Designing a nanobody against TusB

The target is TusB, a sulfurtransferase complex subunit from Acinetobacter qingfengensis. The site spans its N-terminus, exposed strands and an acidic helix.

Target sequence: MQNFDQLFILQCNYHRITKMLDELTAIAEHTAQIVLIEDAVFALNHPKIAAFKNIAILSSDAHLLSTPIESTVRYIDYDELADFIAHAKKVITWK

Starting nanobody: QVQLQESGGGLVQAGGSLRLSCAASGSTLSDYGVGWYRQAPGKEREFVAGISYYGSTRYADSVKGRFTISRDNDTVYLQMNSLKPEDTAVYYCAASRISSSGSRGKYDYWGQGTQVTVSS

Numbering runs sequentially along each chain, not by an antibody scheme. The nanobody approaches mainly through CDR2 and CDR3, with CDR1 near target R74. Every edit is to the binder, and each candidate is compared with the parent, the best design so far. All structures and binding effects here are model predictions rather than experimental findings.

Candidate 1. Would S52R+S99N make the binder better? Prediction: probably not; it looks far worse. Both serines, S52 in CDR2 and S99 in CDR3, hydrogen-bond to target E80, and S99 also pairs backbones with target Y75. The variant has no reliable pose. Larger side chains may not fit here, though either edit could be responsible.

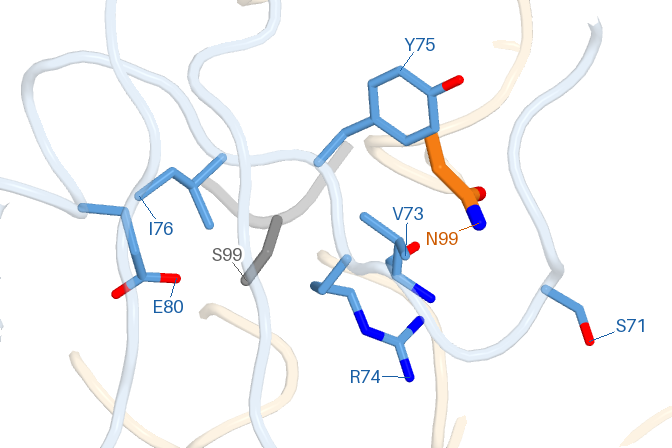
S99N laid onto the parent's pose near target Y75 and E80, with the old side chain gray, the new one orange and target residues blue. Only one of the repeated predictions is pictured each time, with dashes for its possible hydrogen bonds; the text follows the consensus of the predictions, so the two can differ.

Candidate 2. Is the R58Y variant a weaker or stronger partner for the target? Prediction: much weaker, it appears. In CDR2, R58 forms a salt bridge with target D83, packs against D79 and hydrogen-bonds to its backbone. Tyrosine yields no dependable placement, plausibly because a neutral ring cannot complement these acids.

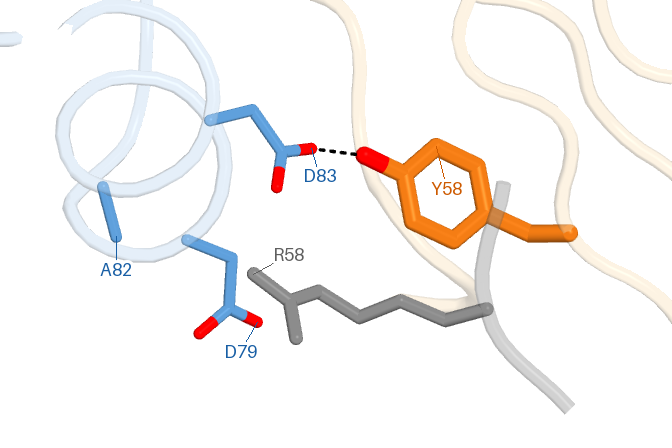
R58Y beside target D79, A82 and D83.

Candidate 3. Is D31Q+G55L harmful or helpful to the complex? Prediction: helpful. In CDR1, residue 31 trades a backbone hydrogen bond to target R74 for packing against it. In CDR2, L55 keeps glycine's backbone bond with target M1. Binder S56 gains packing on M1 but loses its bond to E80, and binder I98 reaches target D77. Neither edit can be credited alone; both enter the parent.

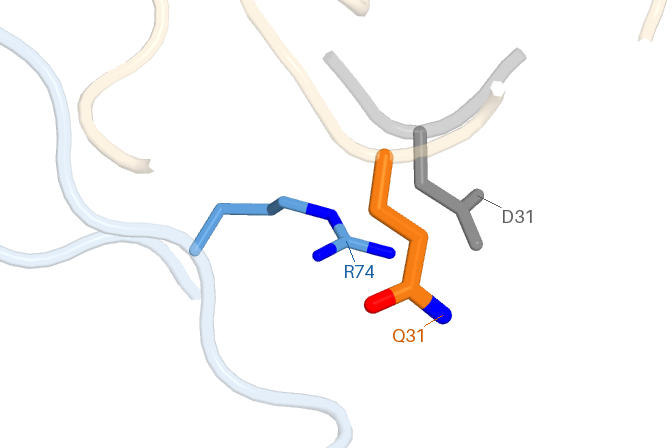
D31Q beside target R74.

Candidate 4. Should S52L+S100L be considered a gain-of-binding variant? Prediction: no, it loses binding heavily. S52 hydrogen-bonds to target E80, and CDR3's S100 to target D77. Leucine side chains can make neither bond, which may be why the model cannot settle on a complex.

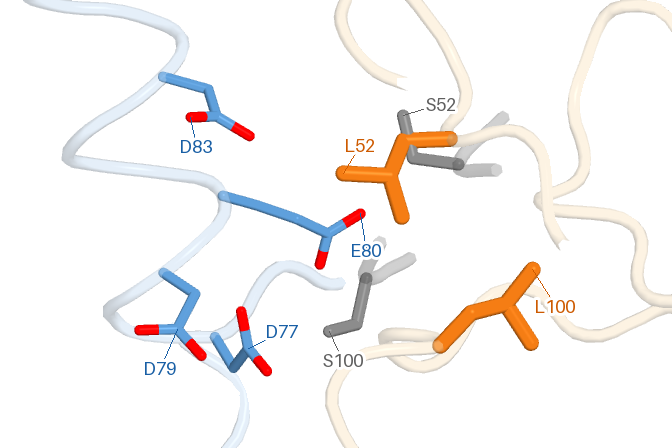
S52L and S100L among target D77, D79, E80 and D83.

Candidate 5. Would I98V make the binder better? Prediction: probably not; it looks unchanged. In CDR3, I98 rests against target S59, I76 and D77. Valine keeps these and adds Y75, so a smaller branched hydrophobe seems sufficient. The parent retains isoleucine.

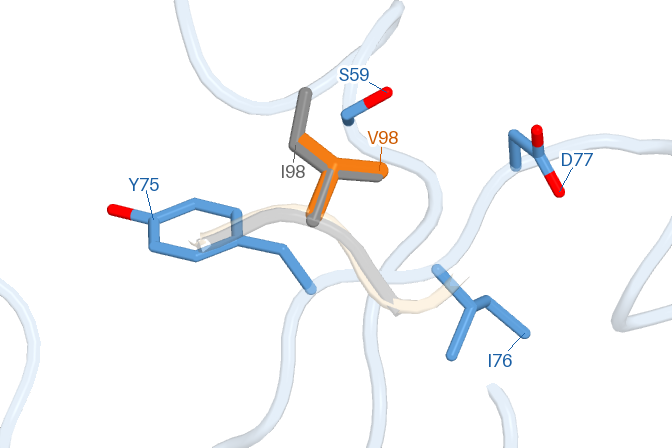
I98V with target S59, Y75, I76 and D77.

Candidate 6. Is the I98T variant a weaker or stronger partner? Prediction: weaker, it appears. Threonine packs only on target Y75, giving up S59, I76 and D77, while binder S56 loses its packing on M1. Since threonine is about valine's size, its polarity is the likely problem.

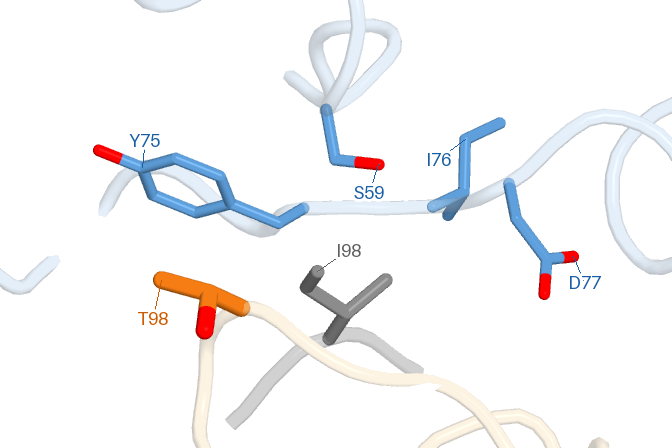
I98T with target S59, Y75, I76 and D77.

Candidate 7. Is S56Y harmful or helpful to the complex? Prediction: helpful. In CDR2, S56 touches target M1 and D83, hydrogen-bonding to the latter. Tyrosine lies across M1, Q2, E80, D83, F84 and H87 and bonds to Q2's backbone. This broad coverage apparently outweighs losing the D83 hydrogen bond and binder L55's backbone bond with M1. Y56 is carried forward.

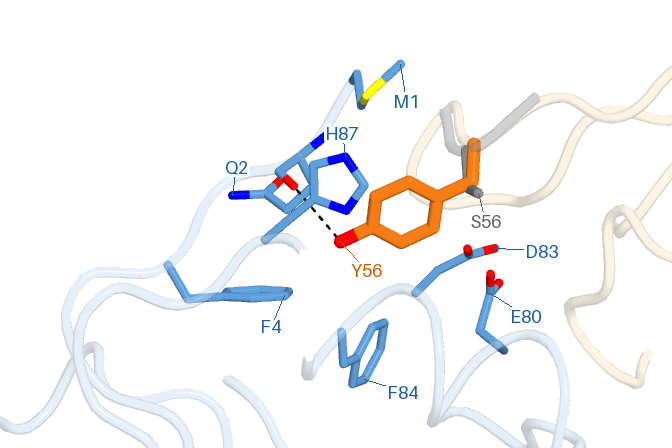
S56Y among target M1, Q2, E80, D83, F84 and H87.

Candidate 8. Should Y53E+Y56L be considered a gain-of-binding variant? Prediction: no, it loses a great deal of binding. CDR2's Y53 packs on target R74, while Y56 bridges the target's N-terminus and helix. Although glutamate could pair with R74, no convincing pose emerges. Losing one or both rings may be the cause.

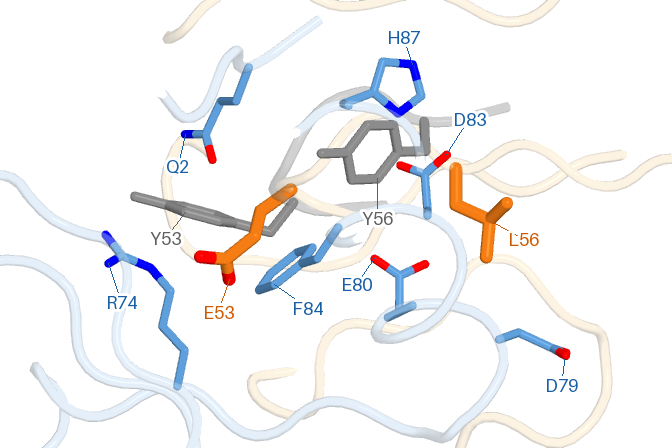
Y53E and Y56L near target Q2, R74, D83 and F84.

Candidate 9. Would Y54Q+Y56R make the binder better? Prediction: probably not; it looks far worse. Y54, also in CDR2, pairs backbones with target Q2 and packs on Q2, R74, E80 and F84. With both it and Y56 replaced, the binder's position becomes uncertain. Flexible polar chains presumably substitute poorly for flat rings.

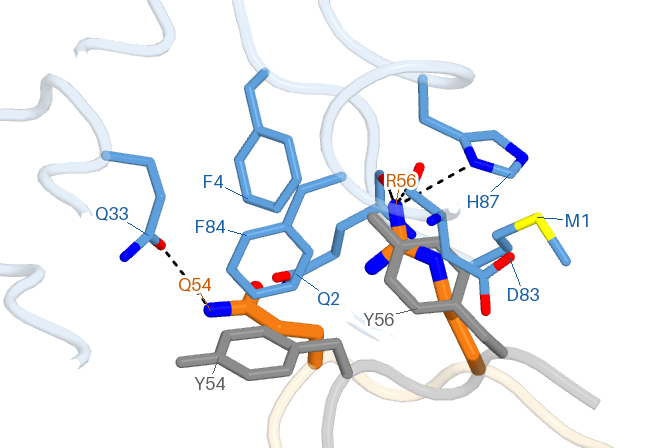
Y54Q and Y56R near target M1, Q2, F84 and H87.

Candidate 10. Is the Y54E variant a weaker or stronger partner? Prediction: much weaker, it appears. Changing Y54 alone is enough to leave no trustworthy pose. Glutamate removes the ring's packing on target F84 and its neighbours, and probably brings negative charge close to E80.

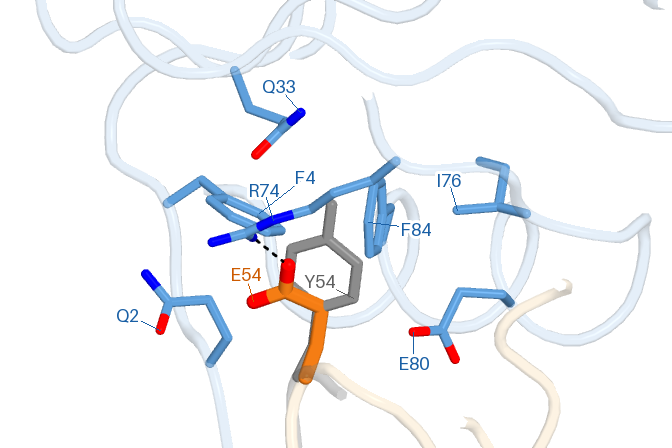
Y54E among target Q2, R74, E80 and F84.

Candidate 11. Is Q31E harmful or helpful to the complex? Prediction: neither; roughly neutral. Q31 now hydrogen-bonds to target R74, whereas glutamate packs against it and forms a salt bridge. One polar interaction seems as useful as the other, and Q31 stays.

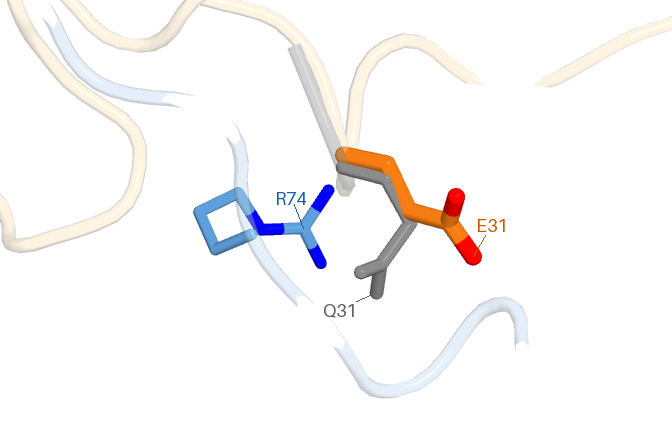
Q31E beside target R74.

Candidate 12. Should R58K be considered a gain-of-binding variant? Prediction: no, binding is about the same. Lysine keeps the salt bridge to target D83 but gives up packing on D79, and binder R97 sits near the like-charged target R74. The retained positive charge seems to be what counts. R58 remains.

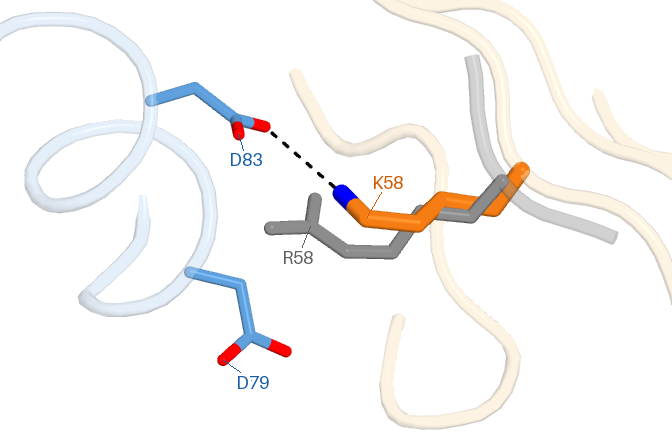
R58K with target D79 and D83.

Candidate 13. Would L55A+R58N make the binder better? Prediction: probably not; it looks worse. Residue 55 only grazes target M1, as leucine or alanine. N58 makes no lasting contact, forfeiting the D83 salt bridge and D79 packing. That is the likelier cause, although the edits are not separated.

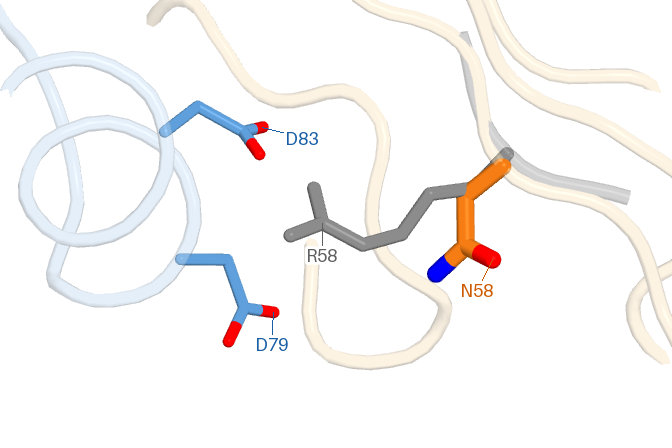
R58N with target D79 and D83.

Candidate 14. Is the S52K variant a weaker or stronger partner? Prediction: much weaker, it appears. Lysine might seem a natural match for target E80, yet replacing serine's hydrogen bond leaves no credible complex. As with arginine and leucine here, the side chain may simply be too large.

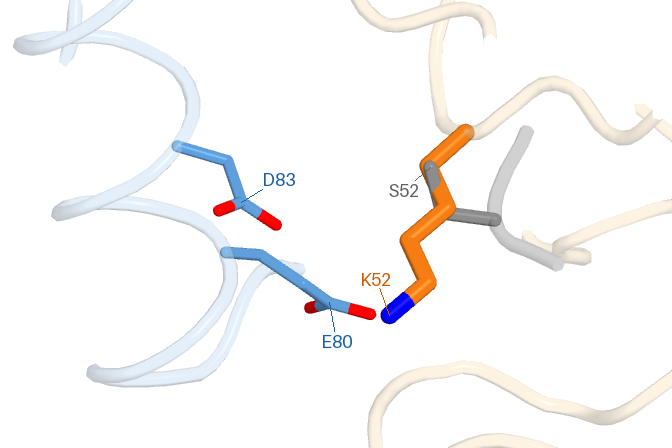
S52K near target E80 and D83.

Candidate 15. Is S99R harmful or helpful to the complex? Prediction: very harmful. S99 packs on target R74, pairs backbones with Y75 and hydrogen-bonds to E80. Arginine cannot be placed reliably, perhaps because its bulk keeps CDR3 away from the target strand.

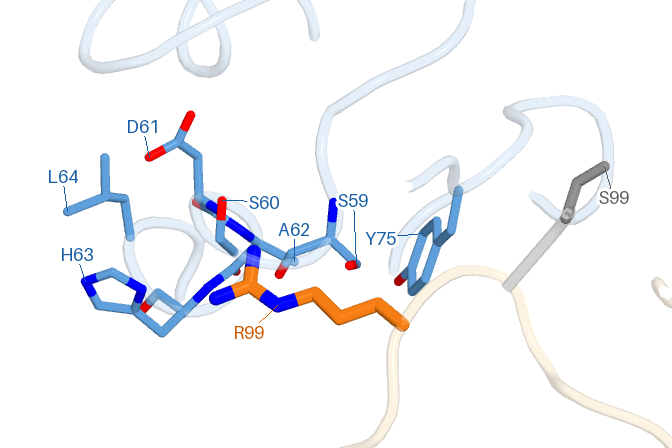
S99R laid onto the parent's pose near target S59, H63, L64 and Y75.

Candidate 16. Should G102S be considered a gain-of-binding variant? Prediction: yes, it gains binding. In CDR3, G102 hardly reaches target D79. Serine packs against it and adds a hydrogen bond, so a small hydroxyl appears to suit this acid. S102 joins the parent.

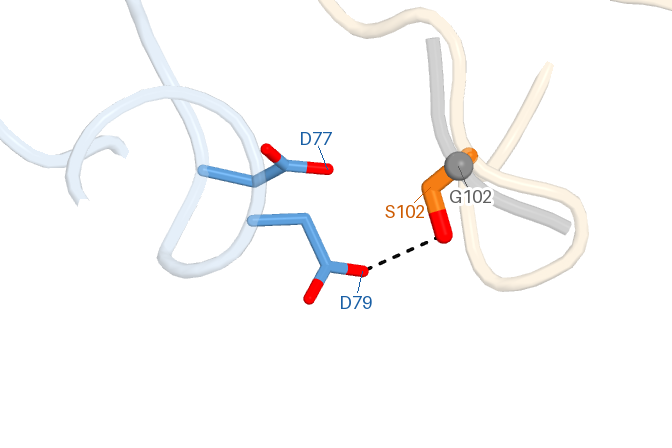
G102S near target D77 and D79.

Candidate 17. Would S99G make the binder better? Prediction: probably not; it looks far worse. Glycine only brushes target R74 and E80, losing the bonds to Y75 and E80. Binder S52, Y54 and Y56 also lose their E80 contacts, although Y54 gains packing on target I76. Smallness is apparently not enough: serine seems to organize the interface around E80.

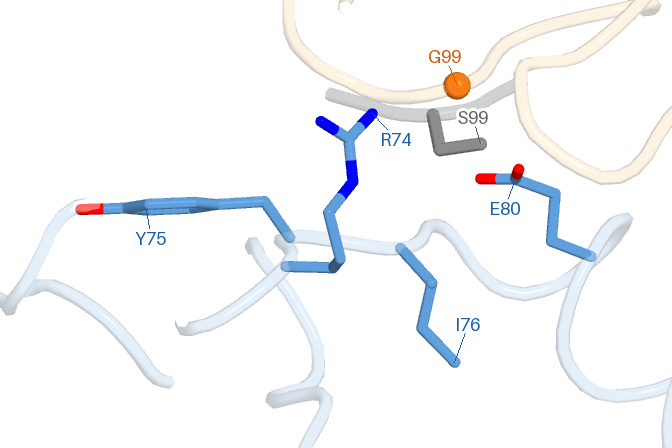
S99G with target R74, Y75, I76 and E80.

Candidate 18. Is the Q31D+Y56R variant a weaker or stronger partner? Prediction: much weaker, it appears. D31 replaces a hydrogen bond to target R74 with packing and a salt bridge. R56 keeps M1, D83, H87 and the bond to Q2's backbone, but loses packing on Q2, E80 and F84. Binder Y54's packing shifts from Q2 to F4. Since E31 is tolerated, losing the ring is the likelier explanation, though unproven.

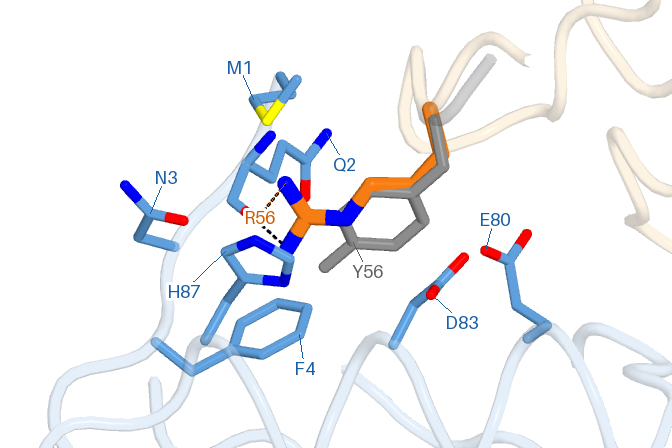
Y56R among target M1, Q2, E80, D83 and H87.

Candidate 19. Is S52Q+S99R harmful or helpful to the complex? Prediction: very harmful. Both serines that bond to target E80 give way to longer residues, and no dependable pose remains. S99R already fares badly alone, so this says little about glutamine at 52.

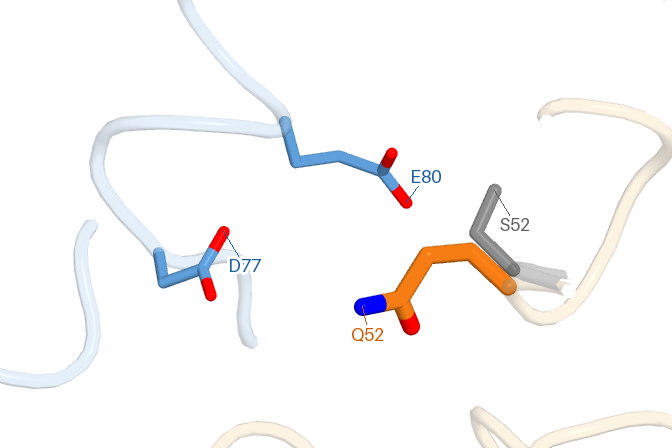
S52Q laid onto the parent's pose near target D77 and E80.

The best design is candidate 16, which carries D31Q+G55L+S56Y+G102S. It is predicted to bind far better than the start, with a confidently modelled interface.

Final nanobody: QVQLQESGGGLVQAGGSLRLSCAASGSTLSQYGVGWYRQAPGKEREFVAGISYYLYTRYADSVKGRFTISRDNDTVYLQMNSLKPEDTAVYYCAASRISSSSSRGKYDYWGQGTQVTVSS

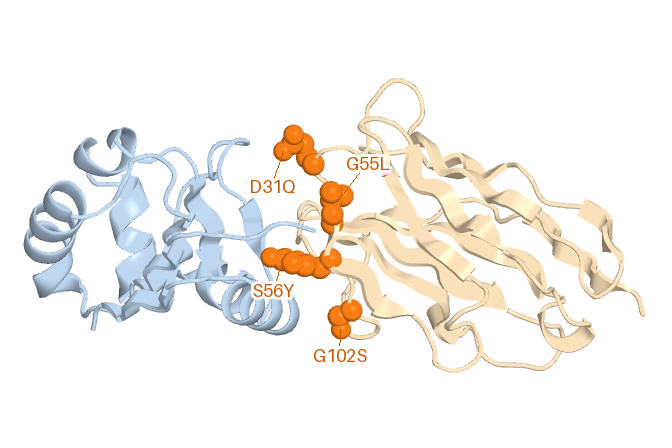
The final complex, with the target pale blue, the binder pale orange and side chains that differ from the start as orange spheres.

For this target, the predictions favor small hydroxyls facing its acids: binder S52 and S99 at E80, with S99 also pairing with Y75's backbone, and S102 at D79. S100 bonds to D77, though it is never varied alone. They favor tyrosines at 54 and 56 to cover the target's N-terminus and the helix face around F84, a positive residue at 58 for D83, and isoleucine or valine at 98 against S59 and I76. Target R74 accepts glutamine or glutamate at 31 and also contacts binder Y53, while binder R104 forms a salt bridge with D79.

The predictions weigh against enlarging 52 or 99, glycine at 99, a polar residue at 98, neutralizing 58 and replacing the CDR2 tyrosines. Even on this acidic surface, positive charge appears useful only where the side chain fits.